Interviewer: What is the target, and where does the binder sit?

Designer: It is a SUI1 domain-containing protein from the leotiomyceta fungi. The binder, a nanobody, sits against a helix, neighbouring strands and loops, and the target's C-terminal tail. Every structure and outcome here is computed, and none is measured.

Interviewer: The target sequence is: MSIENLKSFDPFAEADDDTGDIKKVENHIHIRIQQRNGRKSLTTVTGLPAKFDPGKILTFFRKEFACNGNKVNDEKAGEVIQLQGDQRKKVLDFLVDKKSGLGLNPDNITVHGA

The starting nanobody is: QVQLQESGGGLVQAGGSLRLSCAASGTISSINSMGWYRQAPGKQREWVAGITIDGLEFYADFVKGRFTISRDNAKNTVFLQMNSLKPEDTAVYYCNRIGLGEGGRRLPWGKGTQVTVSS

Predicted complex (target, then binder):
Amino acid sequence: MSIENLKSFDPFAEADDDTGDIKKVENHIHIRIQQRNGRKSLTTVTGLPAKFDPGKILTFFRKEFACNGNKVNDEKAGEVIQLQGDQRKKVLDFLVDKKSGLGLNPDNITVHGA
Amino acid sequence: QVQLQESGGGLVQAGGSLRLSCAASGTISSINSMGWYRQAPGKQREWVAGITIDGLEFYADFVKGRFTISRDNAKNTVFLQMNSLKPEDTAVYYCNRIGLGEGGRRLPWGKGTQVTVSS
Repeated sequence: MSIENLKSFDPFAEADDDTGDIKKVENHIHIRIQQRNGRKSLTTVTGLPAKFDPGKILTFFRKEFACNGNKVNDEKAGEVIQLQGDQRKKVLDFLVDKKSGLGLNPDNITVHGA
Repeated sequence: QVQLQESGGGLVQAGGSLRLSCAASGTISSINSMGWYRQAPGKQREWVAGITIDGLEFYADFVKGRFTISRDNAKNTVFLQMNSLKPEDTAVYYCNRIGLGEGGRRLPWGKGTQVTVSS
């Protein structure tokens, strides 16, 4: 998968992760929706693998989804991406798309309902 | 323990349609995401579609608008409407939960339902 422009500083790790063989503990990604102040909602994304740069991903999300967004650091969840509105579908589509996204395994992603 | 039974598969010509059903023997109304997978001969099982408890639908990119997932939580059933079928859609189709690392566990796999699309 060609996602080098969105990876952190080790994008060369190996072109094909399926030959890495290693017994890695994969992070589990959570896509949540929060409703606050009545009708405004926020989409949060936690658990992105360390090889991805959350700042670059946030910039991509803001541009492609035409929404505001923020990145915060949580003591327990680590880097959290916040997006204005219900962006859960667009986020999931990007994470799993093998051509124009990150090509991640959907079994490692949970999309939460309201 | 919840058991899953897939049905609705069959032999169909390219361009045709099928509607798959997944009946659960117990409640799935608390499971965040349910979904469909498929396994073609000689390939690994791959994700096809998913739907959240509140009805938000997700699809693999190869679906390209041809399939529609739905769920009826009161009847503990998940559906997959498949239109514009292609020979490469030939596979055994399975349903299950999605999102294994949240402390949830995969439900026992059903037998699946065979979908065969002839050219």

Numbering runs sequentially along each chain, with no antibody scheme. In the binder's CDR2, E57 only grazes target K89. Does E57→K increase binding, decrease it or leave it unchanged?

Designer: Predicted binding decreases, and the mutant has no reliable pose. Lysine may be repelled by the positive charge of target K89.

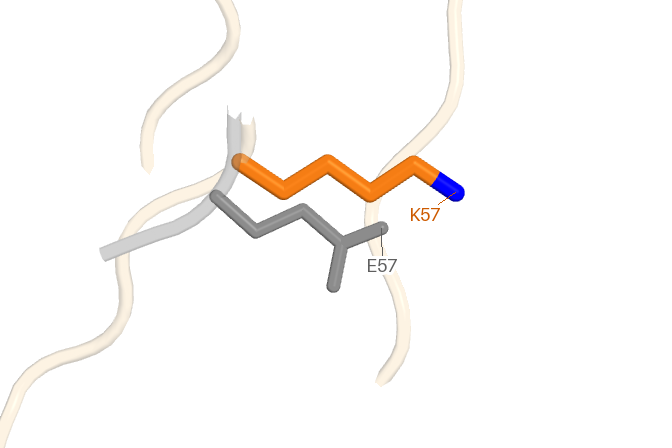
E57→K, with the old side chain gray and the new one orange; target residues, blue in close-ups, are too distant to appear here. Each close-up shows one of several predicted models, with close polar atoms joined by dashes; the text goes by what most predictions agree on, which may be fewer bonds.

Interviewer: N32 in CDR1 brushes target T110 through G113. Does the N32→V mutant bind more tightly than the starting design?

Designer: No, it is predicted to bind less tightly, and its placement is uncertain. Valine branches close to the backbone, which may not suit this loop.

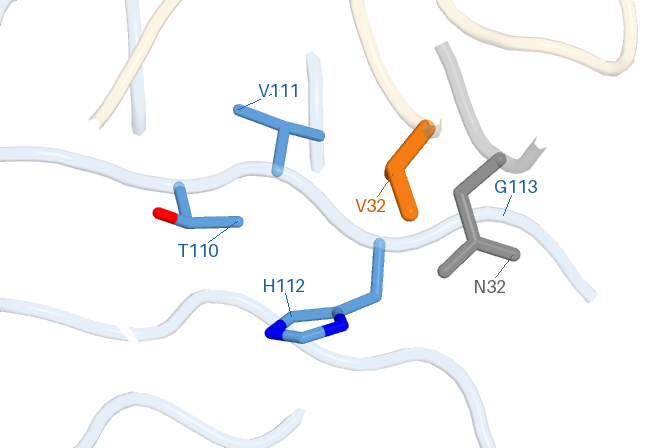
N32→V beside target T110, V111, H112 and G113.

Interviewer: D54 in CDR2 forms a salt bridge with target R88, rests against target G113 and hydrogen-bonds to target A114's backbone. What happens with D54→W?

Designer: Predicted binding deteriorates sharply, with no dependable pose. Tryptophan cannot form the salt bridge, and its bulk may be hard to accommodate.

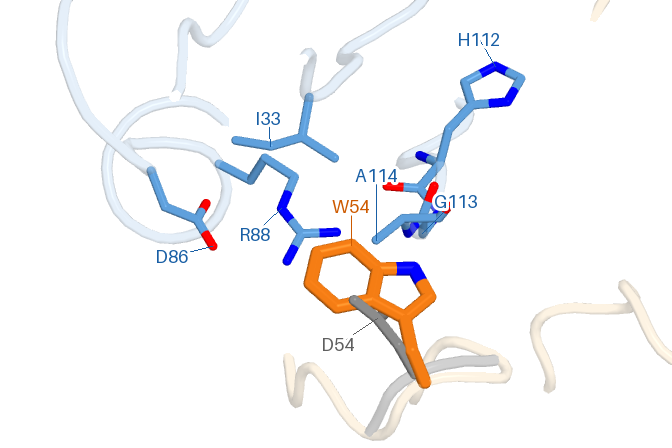
D54→W laid onto the earlier pose, near target R88, H112, G113 and A114.

Interviewer: In CDR3, the backbone of L100 hydrogen-bonds to target D107's backbone, and that of G101 to target H28. How does L100→V + G101→H fare?

Designer: It fares worse in the predictions and finds no clear placement. Either side chain could disturb those backbone bonds, but their effects cannot be separated.

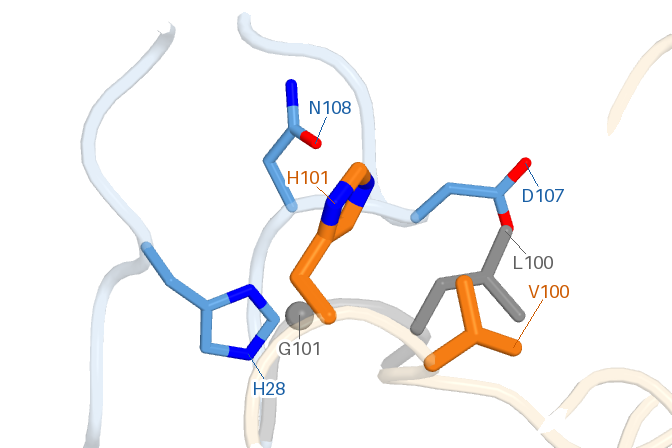
L100→V + G101→H laid onto the earlier pose, near target H28, D107 and N108.

Interviewer: I53 in CDR2 only just reaches target G113. How would you classify the effect of I53→V?

Designer: Predicted binding increases, so this becomes the working design. V53 has no steady target contact, but the pose shifts. Binder D61 now meets target D97 and hydrogen-bonds to target K98's backbone, while binder I98 reaches target P106. Target V111 loses its backbone bond with binder S33 and its contact with binder F58. The benefit seems indirect, perhaps from letting the nanobody settle differently.

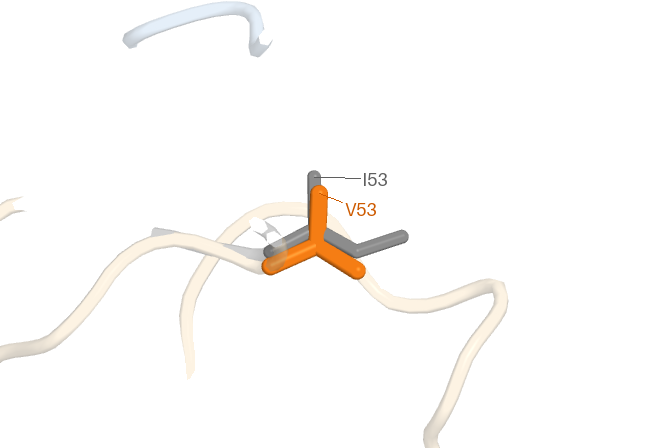
I53→V, with the old binder laid onto the new pose and no target residue close enough to draw.

Interviewer: Binder D54 still engages target R88, G113 and A114. Does D54→N bind more tightly than the working design?

Designer: No, far less tightly by prediction, and without a trustworthy pose. Asparagine is nearly the same size but neutral, which points to the charge pairing with target R88 as what matters.

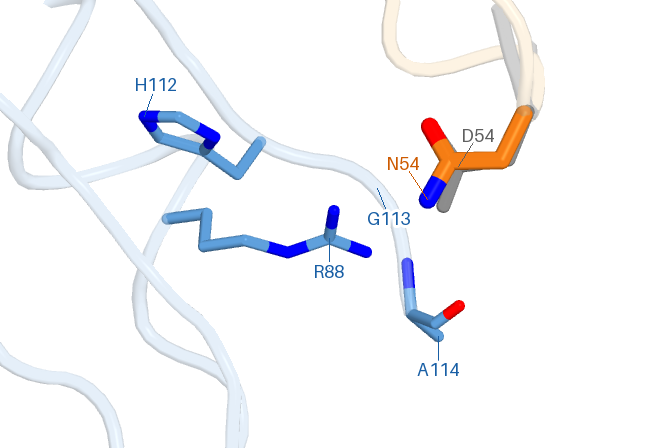
D54→N laid onto the earlier pose, near target R88, H112, G113 and A114.

Interviewer: Binder L100 both bonds to and leans against target D107, while binder D54 pairs with target R88. What happens with D54→N + L100→I?

Designer: Modelled binding deteriorates greatly, and no convincing pose emerges. D54→N is already very costly alone, so this says little about isoleucine.

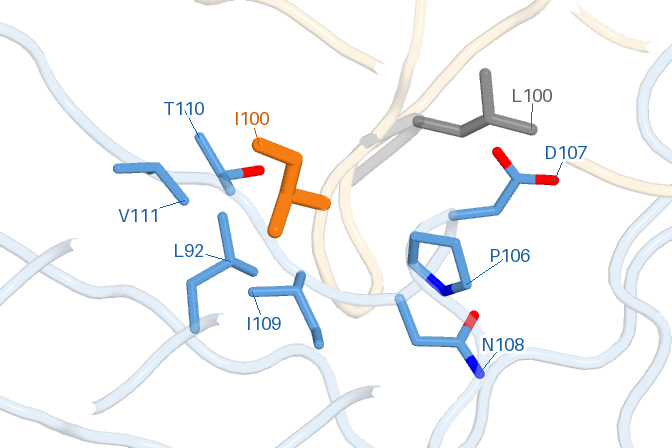
L100→I in the double mutant laid onto the earlier pose, with target L92 and P106 through V111.

Interviewer: In CDR2, L56 lies against target R88 and K89, and F58 against target L92. How does L56→E + F58→M fare?

Designer: Far worse, the predictions say, with its position unresolved. Glutamate might seem suited to two basic neighbours, but leucine may be exploiting their long hydrocarbon stems. Methionine also gives up a flat aromatic surface. Either change could be responsible.

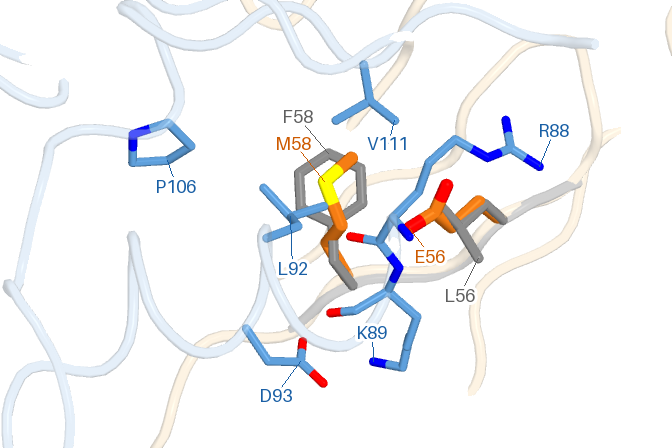
L56→E + F58→M laid onto the earlier pose, with target residues including R88, K89 and L92.

Interviewer: T52 in CDR2 sits against target V111. Is binding increased, decreased or unchanged by T52→I?

Designer: Greatly decreased, as predicted. I52 still touches target V111, the pose shifts, and binder G101 gains a backbone hydrogen bond to target T110. These contacts do not explain the loss.

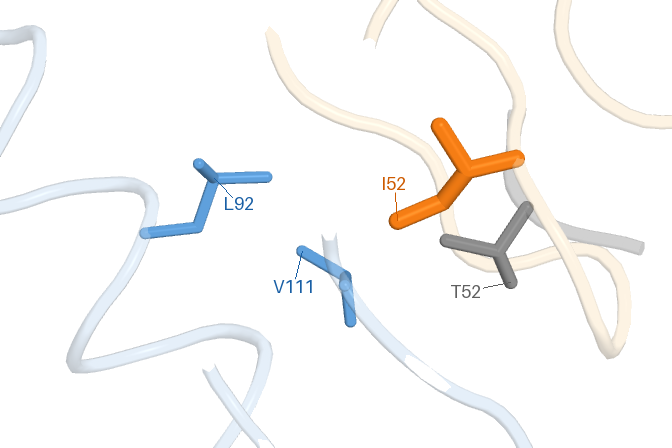
T52→I beside target L92 and V111.

Interviewer: Binder E57 now hydrogen-bonds through its backbone to target K89, and binder L100 holds target D107. Does E57→P + L100→I bind more tightly?

Designer: No, it is expected to bind much less tightly, and its pose is unreliable. Proline constrains the backbone and could disrupt the bond to target K89, though isoleucine may contribute too.

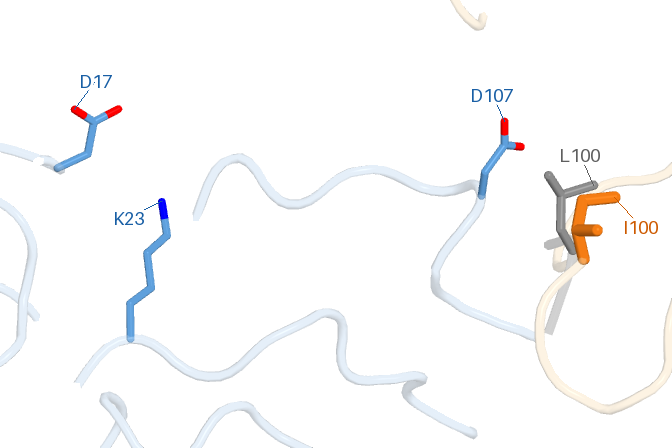
L100→I in the double mutant, with target D17, K23 and D107.

Interviewer: S33 in CDR1 now only skims target V111, and binder G101's backbone bonds to target H28. What happens with S33→M + G101→S?

Designer: Predicted binding improves, and both mutations join the working design. M33 nestles against target T110 and V111, while S101 touches target H28 in place of the hydrogen bond. Binder D61 adds a bond to target K99's backbone. Methionine's reach plausibly improves packing along the strand, but neither mutation can take sole credit.

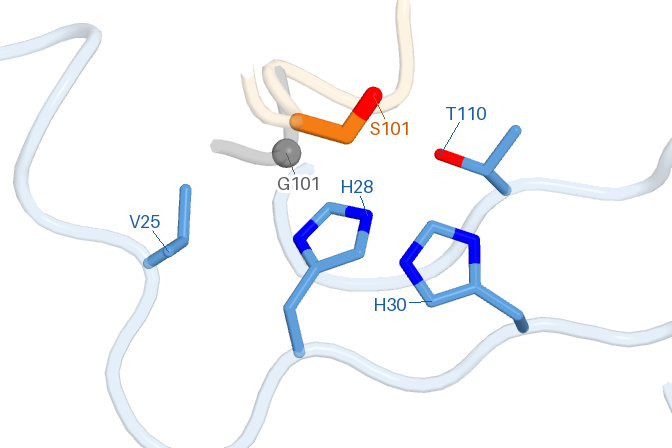
G101→S in the double mutant, with target V25, H28, H30 and T110.

Interviewer: Binder F58 contacts target L92, and I98 in CDR3 contacts target P106. How does F58→Y + I98→N compare with the working design?

Designer: It is predicted to fare far worse. Y58 touches target R88, K89, L92 and V111 and hydrogen-bonds to that lysine's backbone. N98 bonds to target P106's backbone, and binder L100's backbone to target H28. However, binder M33 loses target T110, and binder D61 loses target D97 and K99. Perhaps the new bonds do not repay the cost of stripping water from polar groups.

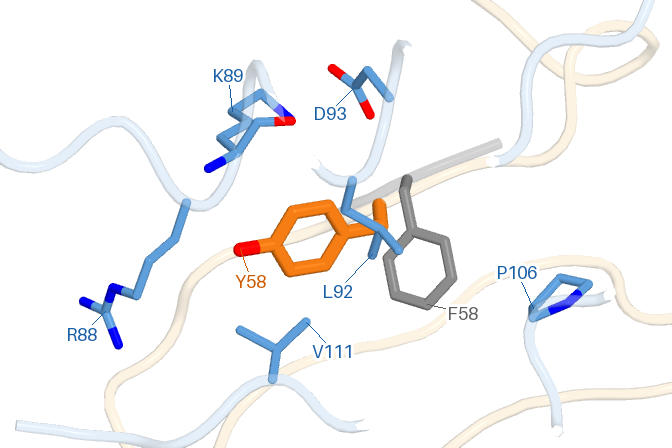
F58→Y in the double mutant, with target residues including R88, K89, L92 and V111.

Interviewer: G104 in CDR3 makes no lasting target contact. How would you classify G104→Q?

Designer: Predicted binding is essentially unchanged, so glycine stays. Glutamine finds no steady partner either, which probably explains it.

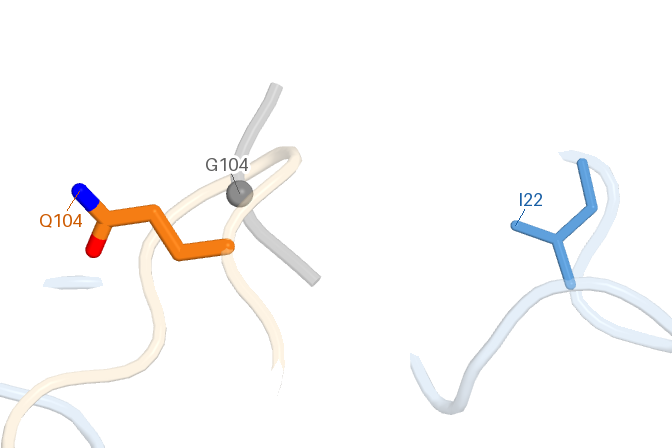
G104→Q with target I22.

Interviewer: Binder D54 retains its salt bridge to target R88. Does D54→Y bind more tightly?

Designer: No, computed binding is far weaker. Y54 lies against target H112 and G113. Binder N32 trades its contact with target T110 for a bond to target V111's backbone, and binder M33 reaches target I109. Apparently none of this replaces the salt bridge.

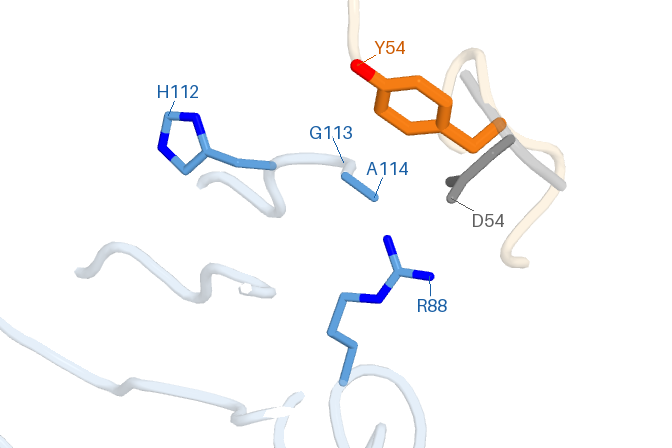
D54→Y beside target R88, H112, G113 and A114.

Interviewer: In the working design, N32 rests on target T110. What happens with N32→M?

Designer: Binding is predicted to improve, and the mutation is kept. M32 has no steady target contact, but binder D54 regains target G113, and binder F58 reaches target V96 and P106. Flexible, unbranched methionine may suit the loop better than valine, although valine appears in a different background.

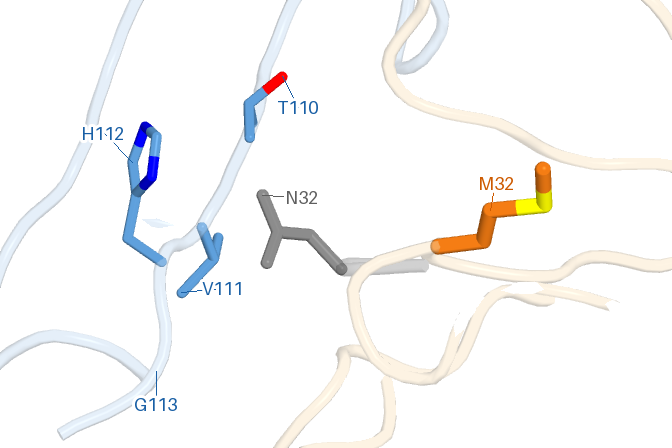
N32→M near target T110, V111, H112 and G113.

Interviewer: Binder V53 lightly brushes target V111, H112 and G113, while E102 in CDR3 has no steady partner. How does V53→I + E102→D fare?

Designer: About equally in the predictions, so neither is kept. I53 grazes target G113, and D102 remains unengaged. Binder F58 and G99 lose their contacts with target P106, and binder K64 loses a salt bridge to target D97 while approaching the like-charged target K99. The contacts do not explain the level result, which suggests that valine's earlier advantage may depend on context.

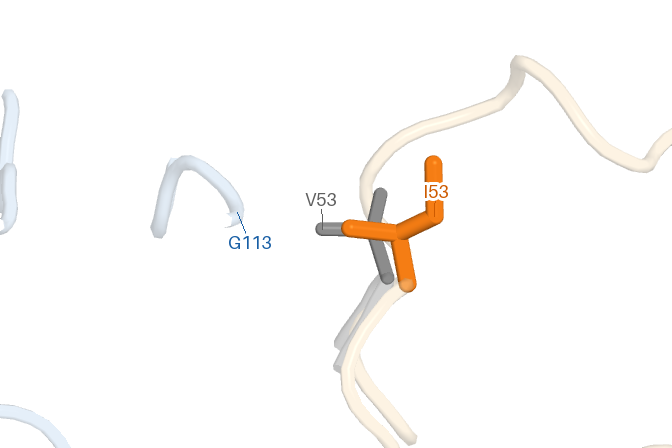
V53→I near target G113, with the old binder laid onto the new pose.

Interviewer: Which design is best overall?

Designer: The one carrying N32→M + S33→M + I53→V + G101→S. It is predicted to bind far better than the start, with a confidently modelled interface. Its sequence is: QVQLQESGGGLVQAGGSLRLSCAASGTISSIMMMGWYRQAPGKQREWVAGITVDGLEFYADFVKGRFTISRDNAKNTVFLQMNSLKPEDTAVYYCNRIGLSEGGRRLPWGKGTQVTVSS

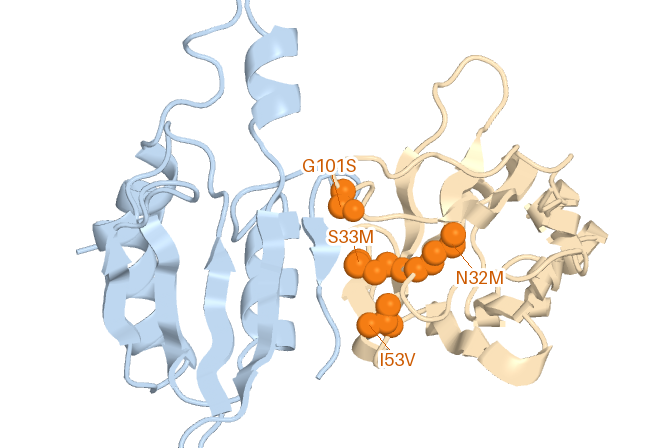
The whole final complex, with the target pale blue, the binder pale orange and the side chains that differ from the start as orange spheres.

Interviewer: What does this target want from a binder?

Designer: The predictions most clearly favor a small, negative side chain at binder position 54, facing target R88. Around it they favor largely nonpolar packing: binder L56 on target R88 and K89, aromatic F58 on target L92, V96 and P106, and I98 on target P106. Along the strand, long M33 covers target T110 and V111, with small T52 also meeting that valine.

The favored design also keeps the CDR3 backbone bonded to target P106, D107 and T110, with small S101 beside target H28. Binder Y37 and R106 offer target D107 a hydrogen bond and a salt bridge. Binder M32 and V53 seem to help indirectly.

The predictions argue against removing the charge at binder position 54, and against valine at 32, isoleucine at 52 or lysine at 57. With less certainty, since the mutations come in pairs, they discourage more polar residues at 56, 58 and 98, proline at 57, and valine or isoleucine at 100.